# Fitting an antibody around a helix tyrosine

A tyrosine on one helix marked the site studied here, on an HTH domain-containing protein from Staphylococcus saprophyticus. Loops from both chains of the starting antibody Fv met around its ring.

Target sequence, possibly one domain of the protein: MEKPERLLYIYTRLLNGKTISKEALSQKLQVNIRTIQRDISDINNFIYEDHEWHGLEGKVIYDTTIEKHRLKIARYKF

Starting antibody: VH: QVQLQQSGDDLVKPGASVKLSCKASGYDFTRYSIDWIKQRPGQGLEWIGRIRPKRGKIYYNEIFKGKATLTVDISSSTAYIQLSSLSSEDSAVYFCARLIIGDYGLDYWGQGTSVTVSS VL: DIQMTQSPASLSASVGETVTITCRTSGDILSYIAWYQQKQGKSPQLLVYNSNNLADGVPSRFSGSGSVTQYTLKISSLQPEDFGNYYCQHHYSHLSTFGGGTKVEIK

In silico complex, binder last:
């Protein structure tokens, strides 16, 4: 799966309240874990830097209780 | 190799202005924000502000508005801070540092520039 | 504006001990926090970012944790080279603040 499709897959899941596992995605998509880490960083950069385009204030965080990433939303406005 | 090279130390008189530089190399200057940080002798770190080179967005710590002016020159990959109306309170080491994309932390720091305001 | 309180201001510990430094914030910073070590006369160096991500080249005895308004830096098995000043910094909402610092002295 190429980076544009992979970013859309990850971000869409997170926006829908679902979680992701770096390990599971690495195995499923045949990319190393560091590639998935960079994807999450790119998504967080979009959320943080480009607020005027999406209206979301939040962050993709690692939740240690479930050992997965999820999107934590502070504000969502349009 | 990522490097931030800062201008040499300055000795200045009260009421003057000074402009410090931070030349970036080893990465795409336009993709990363630059933060400026003040440290007085024997004191902690104080955040001054942040500039995004390509978009030109500038964020200031409120206490530095009117004191500090952040600019960039993209063609030379150089960030600047101008300090105005200098007083003894402005005597400090000034650092520039690069902000990590997405997860945010200052991963590369300049060596610091010492500004001394003498009477 | 988010206020940041770092504690303790100083501590002394022996080589091999575990120490913990805490930062508390006045509001949720969404884990936009980083930790730095500064040795005297040097530029600060990044240890941890995004609350718990270890920066490249930093020994694994350093770790970060916490969420919402309370964050910690832990140094396990303290080494002689670990003495110096430690700072937290948040990056929430395009603004930033440093904690007041913690001086770590080796007995």
């Amino acid at each position: 799966m190429e980076k544009p499709e992979r970013l859309l897959y990850i971000y869409t899941r997170l926006l829908n309240g679902k979680t992701i596992s770096k390990e599971a995605l690495s195995q499923k998509l045949q990319v190393n874990i560091r590639t998935i880490q960079r994807d999450i960083s790119d998504i967080n950069n979009f959320i943080y830097e480009d607020h005027e385009w999406h209206g979301l204030e939040g962050k993709v965080i690692y939740d240690t209780t479930i050992e997965k990433h999820r999107l934590k939303i502070a504000r969502y406005k349009f | 190799q990522v490097q931030l090279q800062q201008s040499g130390d300055d000795l200045v008189k009260p009421g003057a202005s000074v402009k410090l530089s931070c030349k970036a190399s080893g990465y795409d200057f336009t993709r990363y924000s630059i933060d400026w940080i003040k440290q007085r002798p024997g004191q902690g770190l104080e955040w001054i502000g942040r500039i995004r080179p390509k978009r030109g967005k500038i964020y200031y710590n409120e206490i530095f508005k009117g004191k500090a002016t952040l600019t960039v020159d993209i063609s030379s990959s150089t960030a600047y801070i101008q300090l105005s109306s200098l007083s003894s309170e402005d005597s400090a080491v000034y650092f520039c540092a690069r902000l990590i994309i997405g997860d945010y932390g200052l991963d590369y720091w300049g060596q610091g520039t010492s500004v001394t305001v003498s009477s | 504006d988010i206020q940041m309180t770092q504690s303790p201001a100083s501590l002394s510990a022996s080589v091999g001990e575990t120490v913990t430094i805490t930062c508390r914030t006045s509001g949720d910073i969404l884990s936009y926090i980083a930790w730095y070590q500064q040795k005297q006369g040097k530029s600060p160096q990044l240890l941890v970012y995004n609350s718990n991500n270890l920066a490249d080249g930093v020994p694994s005895r350093f770790s970060g944790s916490g969420s919402v308004t309370q964050y910690t830096l832990k140094i396990s098995s303290l080494q002689p080279e670990d003495f110096g000043n430690y700072y937290c910094q948040h990056h929430y909402s395009h603004l930033s603040t440093f904690g007041g610092g913690t001086k770590v002295e080796i007995k």

All structures and binding effects below were computed rather than measured, and may be mistaken. Numbering runs sequentially along each chain, not by an antibody convention.

That tyrosine, target Y48, lay beside N45 and E49, while nearby target strands presented E57, G58, K59 and K72. Each variant was built from and compared with the best design so far, called the parent.

## 1. Light-chain S93R

Light-chain S93, in CDR-L3, only grazed target Y48 and E57. With S93R, the variant ranked about level with the parent and was not kept. The arginine packed against target E57 and formed a salt bridge with it, but also approached target R75, so repulsion may have offset attraction.

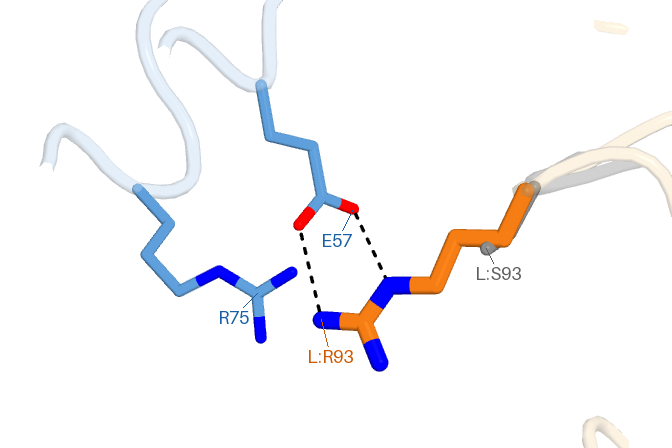
Light-chain S93R, with the old side chain in gray, the new one in orange, and target E57 and R75 in blue. In every panel, a dashed line is a polar contact in that particular model; the text follows the consensus of the predictions, so the two can differ.

## 2. Heavy-chain Y104E, light-chain D28S and L95F

Heavy-chain Y104 (CDR-H3) packed against target Y48 and hydrogen-bonded to N45 and E49. Light-chain D28 (CDR-L1) formed a salt bridge with target K72, while light-chain L95 had no steady contact. Computed binding went down, and no reliable pose emerged. Losing the ring or the salt bridge could have been responsible.

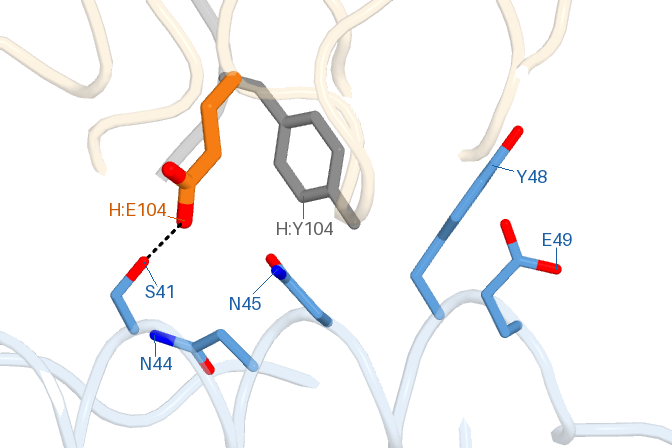
Heavy-chain Y104E with target N45, Y48 and E49.

## 3. Light-chain S31D, Y32F and H94R

In CDR-L1, the backbone of S31 hydrogen-bonded to target K59, and Y32 lay against target Y48 and K59 while bonding to the G58 backbone. Light-chain H94 packed against and hydrogen-bonded with target Y48. The triple mutation ranked worse. Without a dependable pose, the loss could not be traced to any one change.

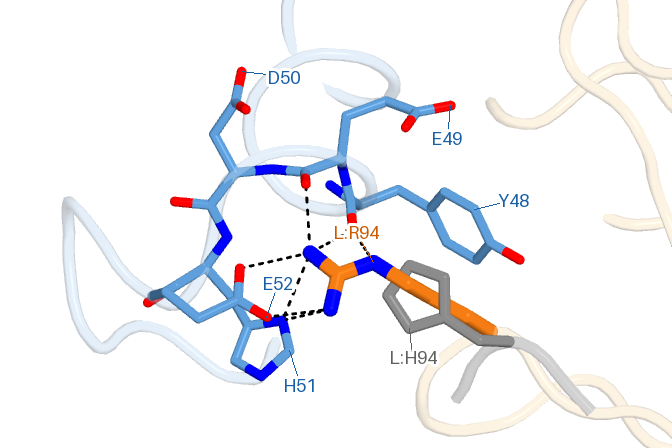
Light-chain H94R with target Y48, E49 and H51.

## 4. Heavy-chain G102S and D103V

Both CDR-H3 residues skimmed target S41, and G102 also brushed target N44 and N45. Mutating them left computed binding essentially unchanged, so the parent stayed. The serine's backbone bonded to target N45 and heavy-chain R52 gained a salt bridge to target D50, while the valine found no steady partner. The added contacts brought no evident net benefit.

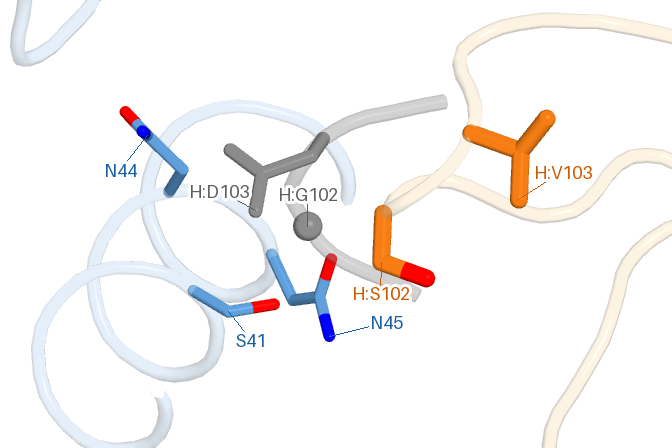
Heavy-chain G102S and D103V with target S41, N44 and N45.

## 5. Light-chain L30A and Y32L

Light-chain L30 rested on target G58, K59 and K72, with a backbone bond to K59, and light-chain Y32 spanned target Y48 and K59. This variant was predicted to bind worse. Its placement was uncertain, but the smaller side chains plausibly left the target strands poorly covered.

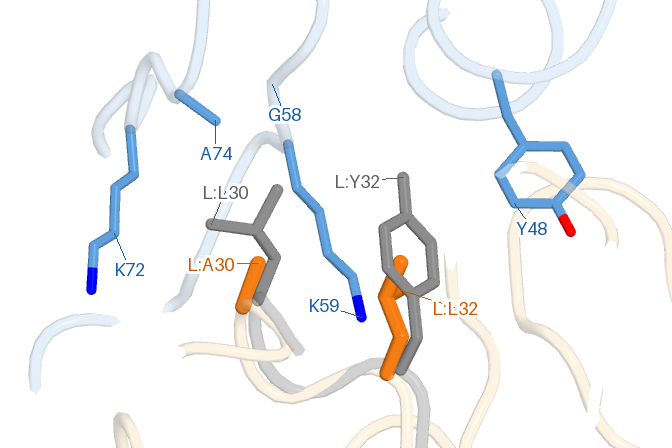
Light-chain L30A and Y32L laid onto the parent's pose, with target Y48, G58, K59 and K72.

## 6. Heavy-chain Y104F, light-chain N52Q

Heavy-chain Y104 touched target Y48 and hydrogen-bonded to N45 and E49, whereas light-chain N52 (CDR-L2) had no stable partner. The pair of mutations was computed to be favorable and entered the parent.

Phenylalanine gave up those hydrogen bonds and packed against target N44, Y48 and K59. The glutamine just reached target Y62 and T64, and light-chain L30 lost its backbone bond to target K59. A nonpolar ring may have fitted better between helix and strand, although neither mutation was tested alone.

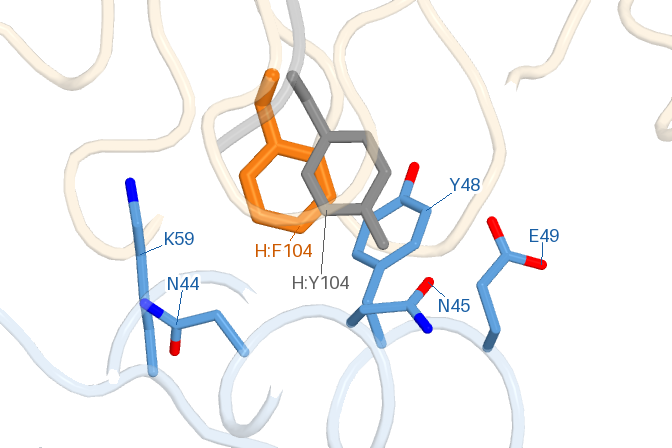
Heavy-chain Y104F with target N44, N45, Y48, E49 and K59.

## 7. Heavy-chain L99F

Heavy-chain L99, in CDR-H3, made no lasting contact with the target. L99F was superior by the score, and this variant became the parent. The phenylalanine packed against target Y48, probably because its larger ring spanned a gap that leucine could not. Here the gain belonged to a single mutation.

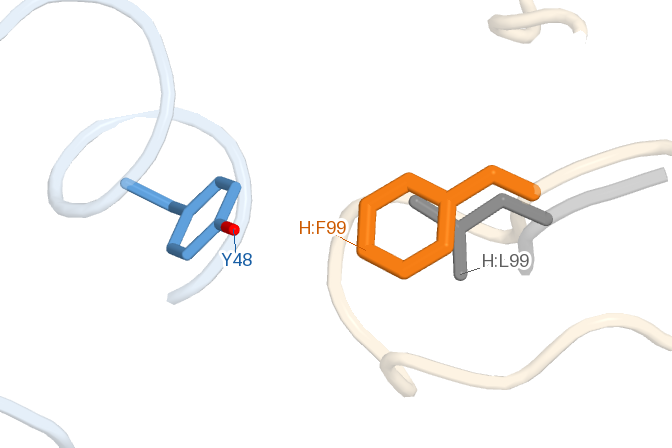
Heavy-chain L99F with target Y48.

## 8. Heavy-chain I101T, light-chain Y32K

Heavy-chain I101 (CDR-H3) lay against target N45 and E49, and light-chain Y32 contacted target Y48, G58 and K59. The variant ranked worse.

The threonine hydrogen-bonded to target E49, and the lysine formed a salt bridge with target E57. However, light-chain position 32 no longer engaged target Y48 or G58, and light-chain S31 lost its bond to target K59. The new polar contacts may have been a poor trade for aromatic packing.

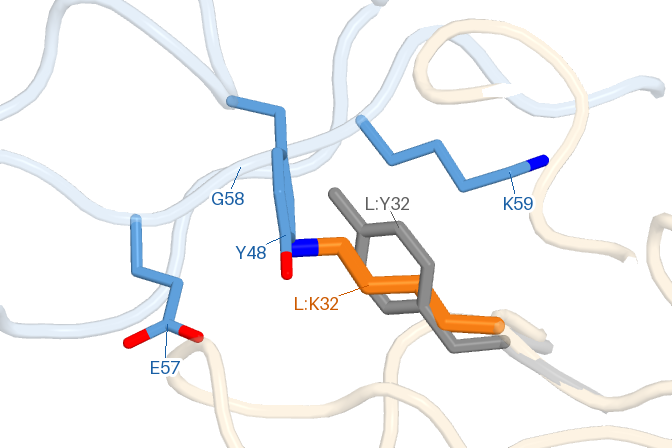
Light-chain Y32K with target Y48, E57, G58 and K59.

## 9. Heavy-chain G102N, light-chain L30R

Heavy-chain G102 sat lightly on the target helix, while light-chain L30 covered target G58, K72 and A74. Computed binding fell sharply, leaving no trustworthy pose. Arginine may have been repelled by the target's lysines, or asparagine may have crowded the helix.

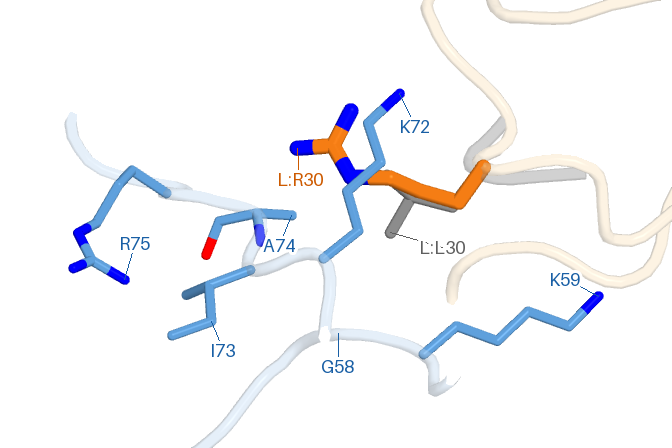
Light-chain L30R laid onto the parent's pose, with target G58, K59, K72 and A74.

## 10. Heavy-chain F104Y, light-chain L30V

Heavy-chain F104, nestled among target N44, Y48 and K59, reverted to tyrosine. Light-chain L30, over target G58, K72 and A74, shortened to valine. The result was far inferior by the score and could not be placed reliably. Valine may have lacked the reach, but the restored hydroxyl could also have contributed.

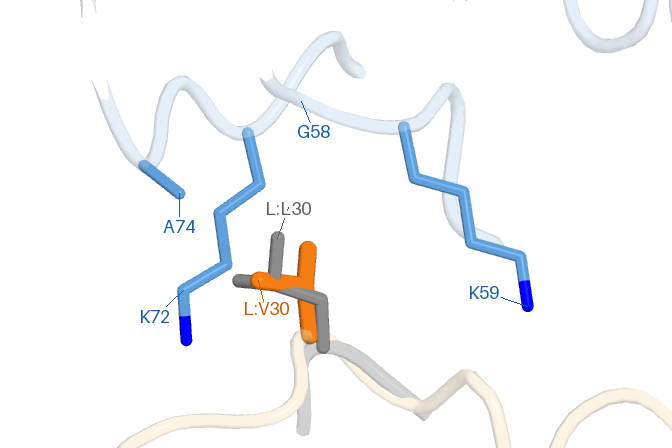
Light-chain L30V with target G58, K59, K72 and A74.

## 11. Heavy-chain R52Y, light-chain D28P

Both old residues formed salt bridges, heavy-chain R52 (CDR-H2) with target E49 and light-chain D28 with target K72. The variant was predicted to bind much worse. No convincing complex emerged, perhaps because charge pairing had been removed on both sides of the site.

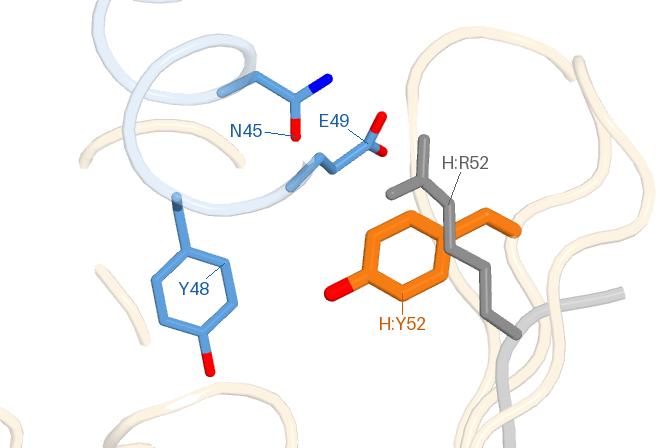
Heavy-chain R52Y with target N45, Y48 and E49.

## 12. Heavy-chain I101P, light-chain S93R and H94R

Heavy-chain I101 touched target N45 and E49. Light-chain S93 made only glancing contact, and light-chain H94 hydrogen-bonded with target Y48 and packed against Y48 and E49. Computed binding went up, and all three mutations were carried forward.

Proline kept the packing on target N45. Light-chain R93 leaned on target E57, while light-chain R94 formed a salt bridge with it and packed against target Y48 and H51. Positive charge near that glutamate may have helped. Both arginines had appeared earlier in variants that brought no gain, suggesting that context or the proline mattered.

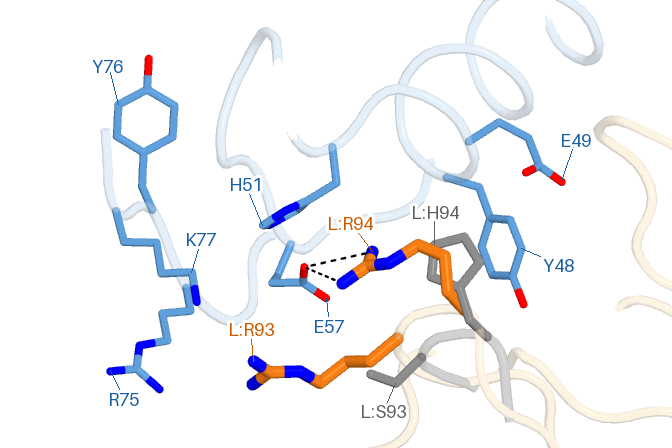
Light-chain H94R and S93R with target Y48, H51, E57 and R75.

## 13. Heavy-chain R50L, light-chain S31W

Heavy-chain R50 (CDR-H2) hydrogen-bonded to target Y48, as the light-chain S31 backbone did to target K59. Replacing both was computed to be strongly unfavorable, and the pose was unresolved. The lost arginine bond and the bulk of tryptophan were both plausible causes.

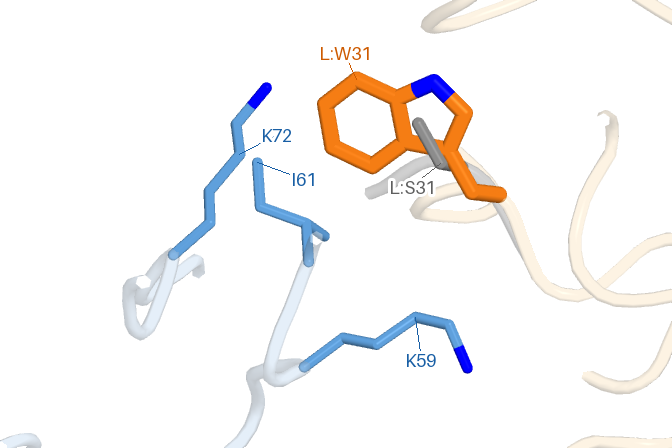
Light-chain S31W with target K59, I61 and K72.

## 14. Light-chain D28E and L30P

Light-chain D28 paired with target K72, next to where light-chain L30 packed on the strands. The variant ranked far worse and had no credible pose. Since the negative charge was preserved, suspicion fell on glutamate's extra length or on proline reshaping CDR-L1.

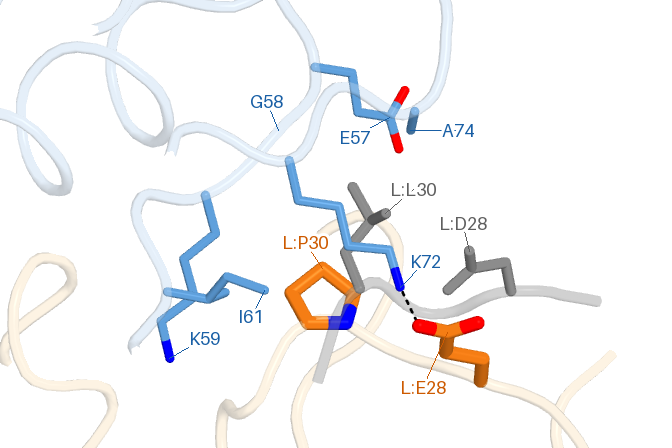
Light-chain L30P and D28E with target G58, K59, K72 and A74.

## 15. Heavy-chain S33N, light-chain R94Y

Heavy-chain S33 (CDR-H1) scarcely reached target E49. Light-chain R94 paired with target E57 and lay against Y48 and H51. Computed binding dropped steeply.

Yet the asparagine hydrogen-bonded to target E49, and the tyrosine packed against and bonded with target Y48 and H51. The salt bridge was gone, but the contacts did not readily explain so large a loss.

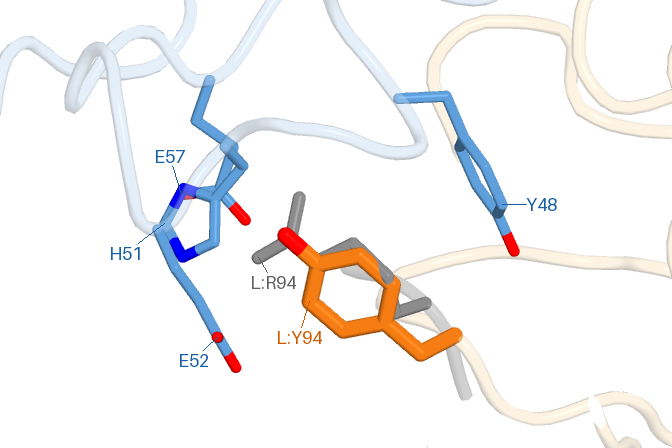
Light-chain R94Y with target Y48, H51 and E57.

## 16. Light-chain Y32F and L95P

Light-chain Y32 packed against target Y48 and K59 and bonded to the G58 backbone, while light-chain L95 (CDR-L3) grazed target Y48. Predicted to bind better, this variant became the parent.

Phenylalanine retained the packing, suggesting that the hydroxyl was dispensable. Proline made no steady contact but may have rearranged CDR-L3, where Y92 gained a hydrogen bond to target E57 and both arginines lost packing. Light-chain L30 also gained contact with target K59. Neither mutation could be credited alone.

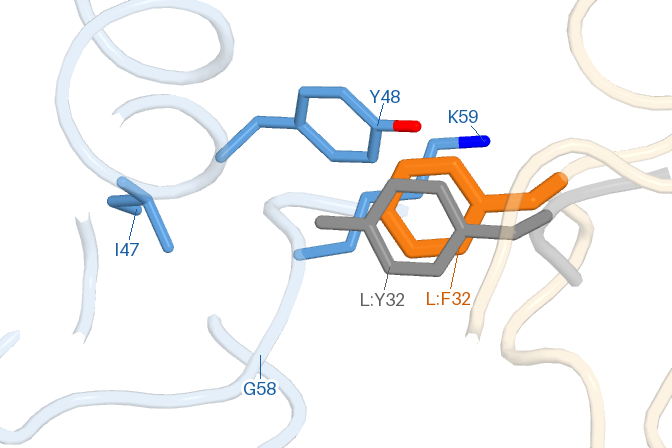
Light-chain Y32F with target Y48, G58 and K59.

## 17. Heavy-chain R52D, light-chain R94S

Heavy-chain R52 still paired with target E49, but light-chain R94 now only brushed target Y48. The variant ranked about the same and was not adopted. Serine had no steady contact, and aspartate sat near the like charge of target E49. New packing by heavy-chain R55 on that glutamate may have compensated, though the tolerance for charge reversal was not clearly explained.

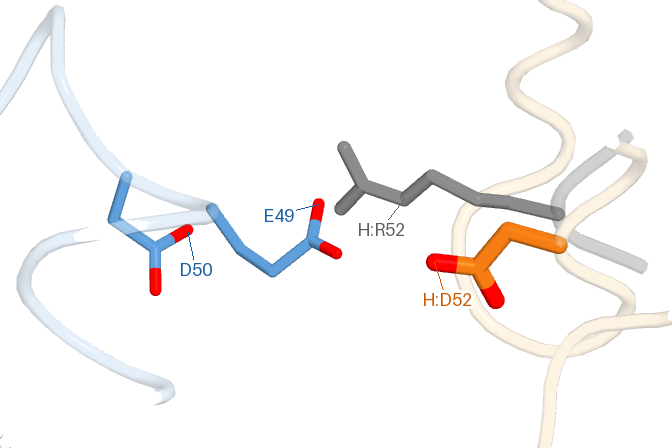
Heavy-chain R52D with target E49 and D50.

## 18. Heavy-chain R52K, light-chain S31D

Heavy-chain R52 formed its salt bridge with target E49, and the light-chain S31 backbone bonded to target K59. The variant was superior by the score, and both mutations were kept. Lysine preserved the salt bridge, while aspartate kept the backbone bond and added packing on target I61. Its charge may also have suited the nearby target lysines, although the two effects were not separated.

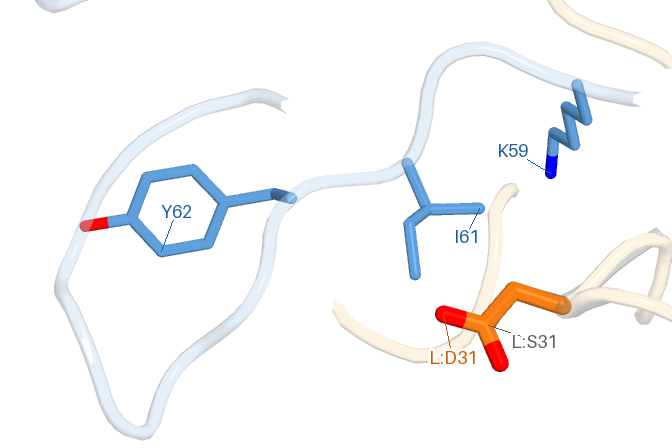
Light-chain S31D with target K59, I61 and Y62.

## The resulting design

Variant 18 was the best overall: VH: QVQLQQSGDDLVKPGASVKLSCKASGYDFTRYSIDWIKQRPGQGLEWIGRIKPKRGKIYYNEIFKGKATLTVDISSSTAYIQLSSLSSEDSAVYFCARFIPGDFGLDYWGQGTSVTVSS VL: DIQMTQSPASLSASVGETVTITCRTSGDILDFIAWYQQKQGKSPQLLVYNSQNLADGVPSRFSGSGSVTQYTLKISSLQPEDFGNYYCQHHYRRPSTFGGGTKVEIK

It ranked far better than the start and had a confidently predicted interface. It carried heavy-chain R52K, L99F, I101P and Y104F, and light-chain S31D, Y32F, N52Q, S93R, H94R and L95P. These included every mutation of variant 3, so a set that ranked worse in one background was accommodated in another.

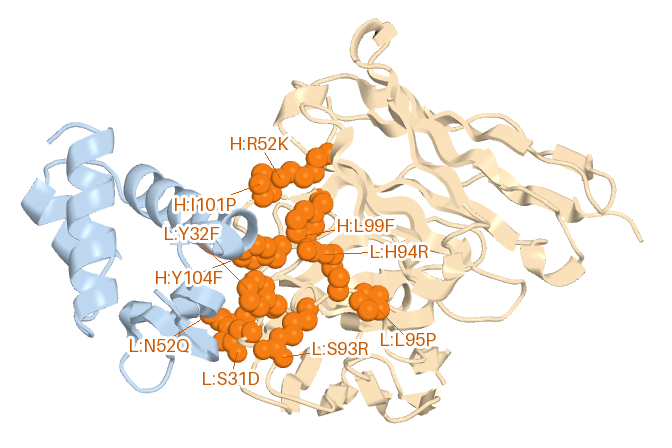
The whole final complex, with the target in pale blue, the antibody in pale orange and side chains that differ from the start as orange spheres.

## What this target wants from a binder

The predictions favored aromatic rings around target Y48, with phenylalanine at heavy-chain 99 and 104 and light-chain 32, alongside hydrogen bonds from heavy-chain R50 and the light-chain H91 backbone. Proline at heavy-chain 101 sufficed to cover target N45.

On the strands, they favored leucine at light-chain 30, flanked by aspartates at 28 and 31 near target K72 and K59. Light-chain Y92 and R93 met target E57, and heavy-chain K52 met target E49, although positive charge at heavy-chain 52 and light-chain 94 appeared dispensable in a late parent.

The predictions argued against replacing light-chain D28 or L30 or heavy-chain R50, removing the ring at light-chain 32 or heavy-chain 104, and pairing heavy-chain S33N with light-chain R94Y. Each warning rested on combined mutations. Extra hydrogen bonds and salt bridges were an unreliable guide to computed binding, while the clearest single gain came from added packing against target Y48.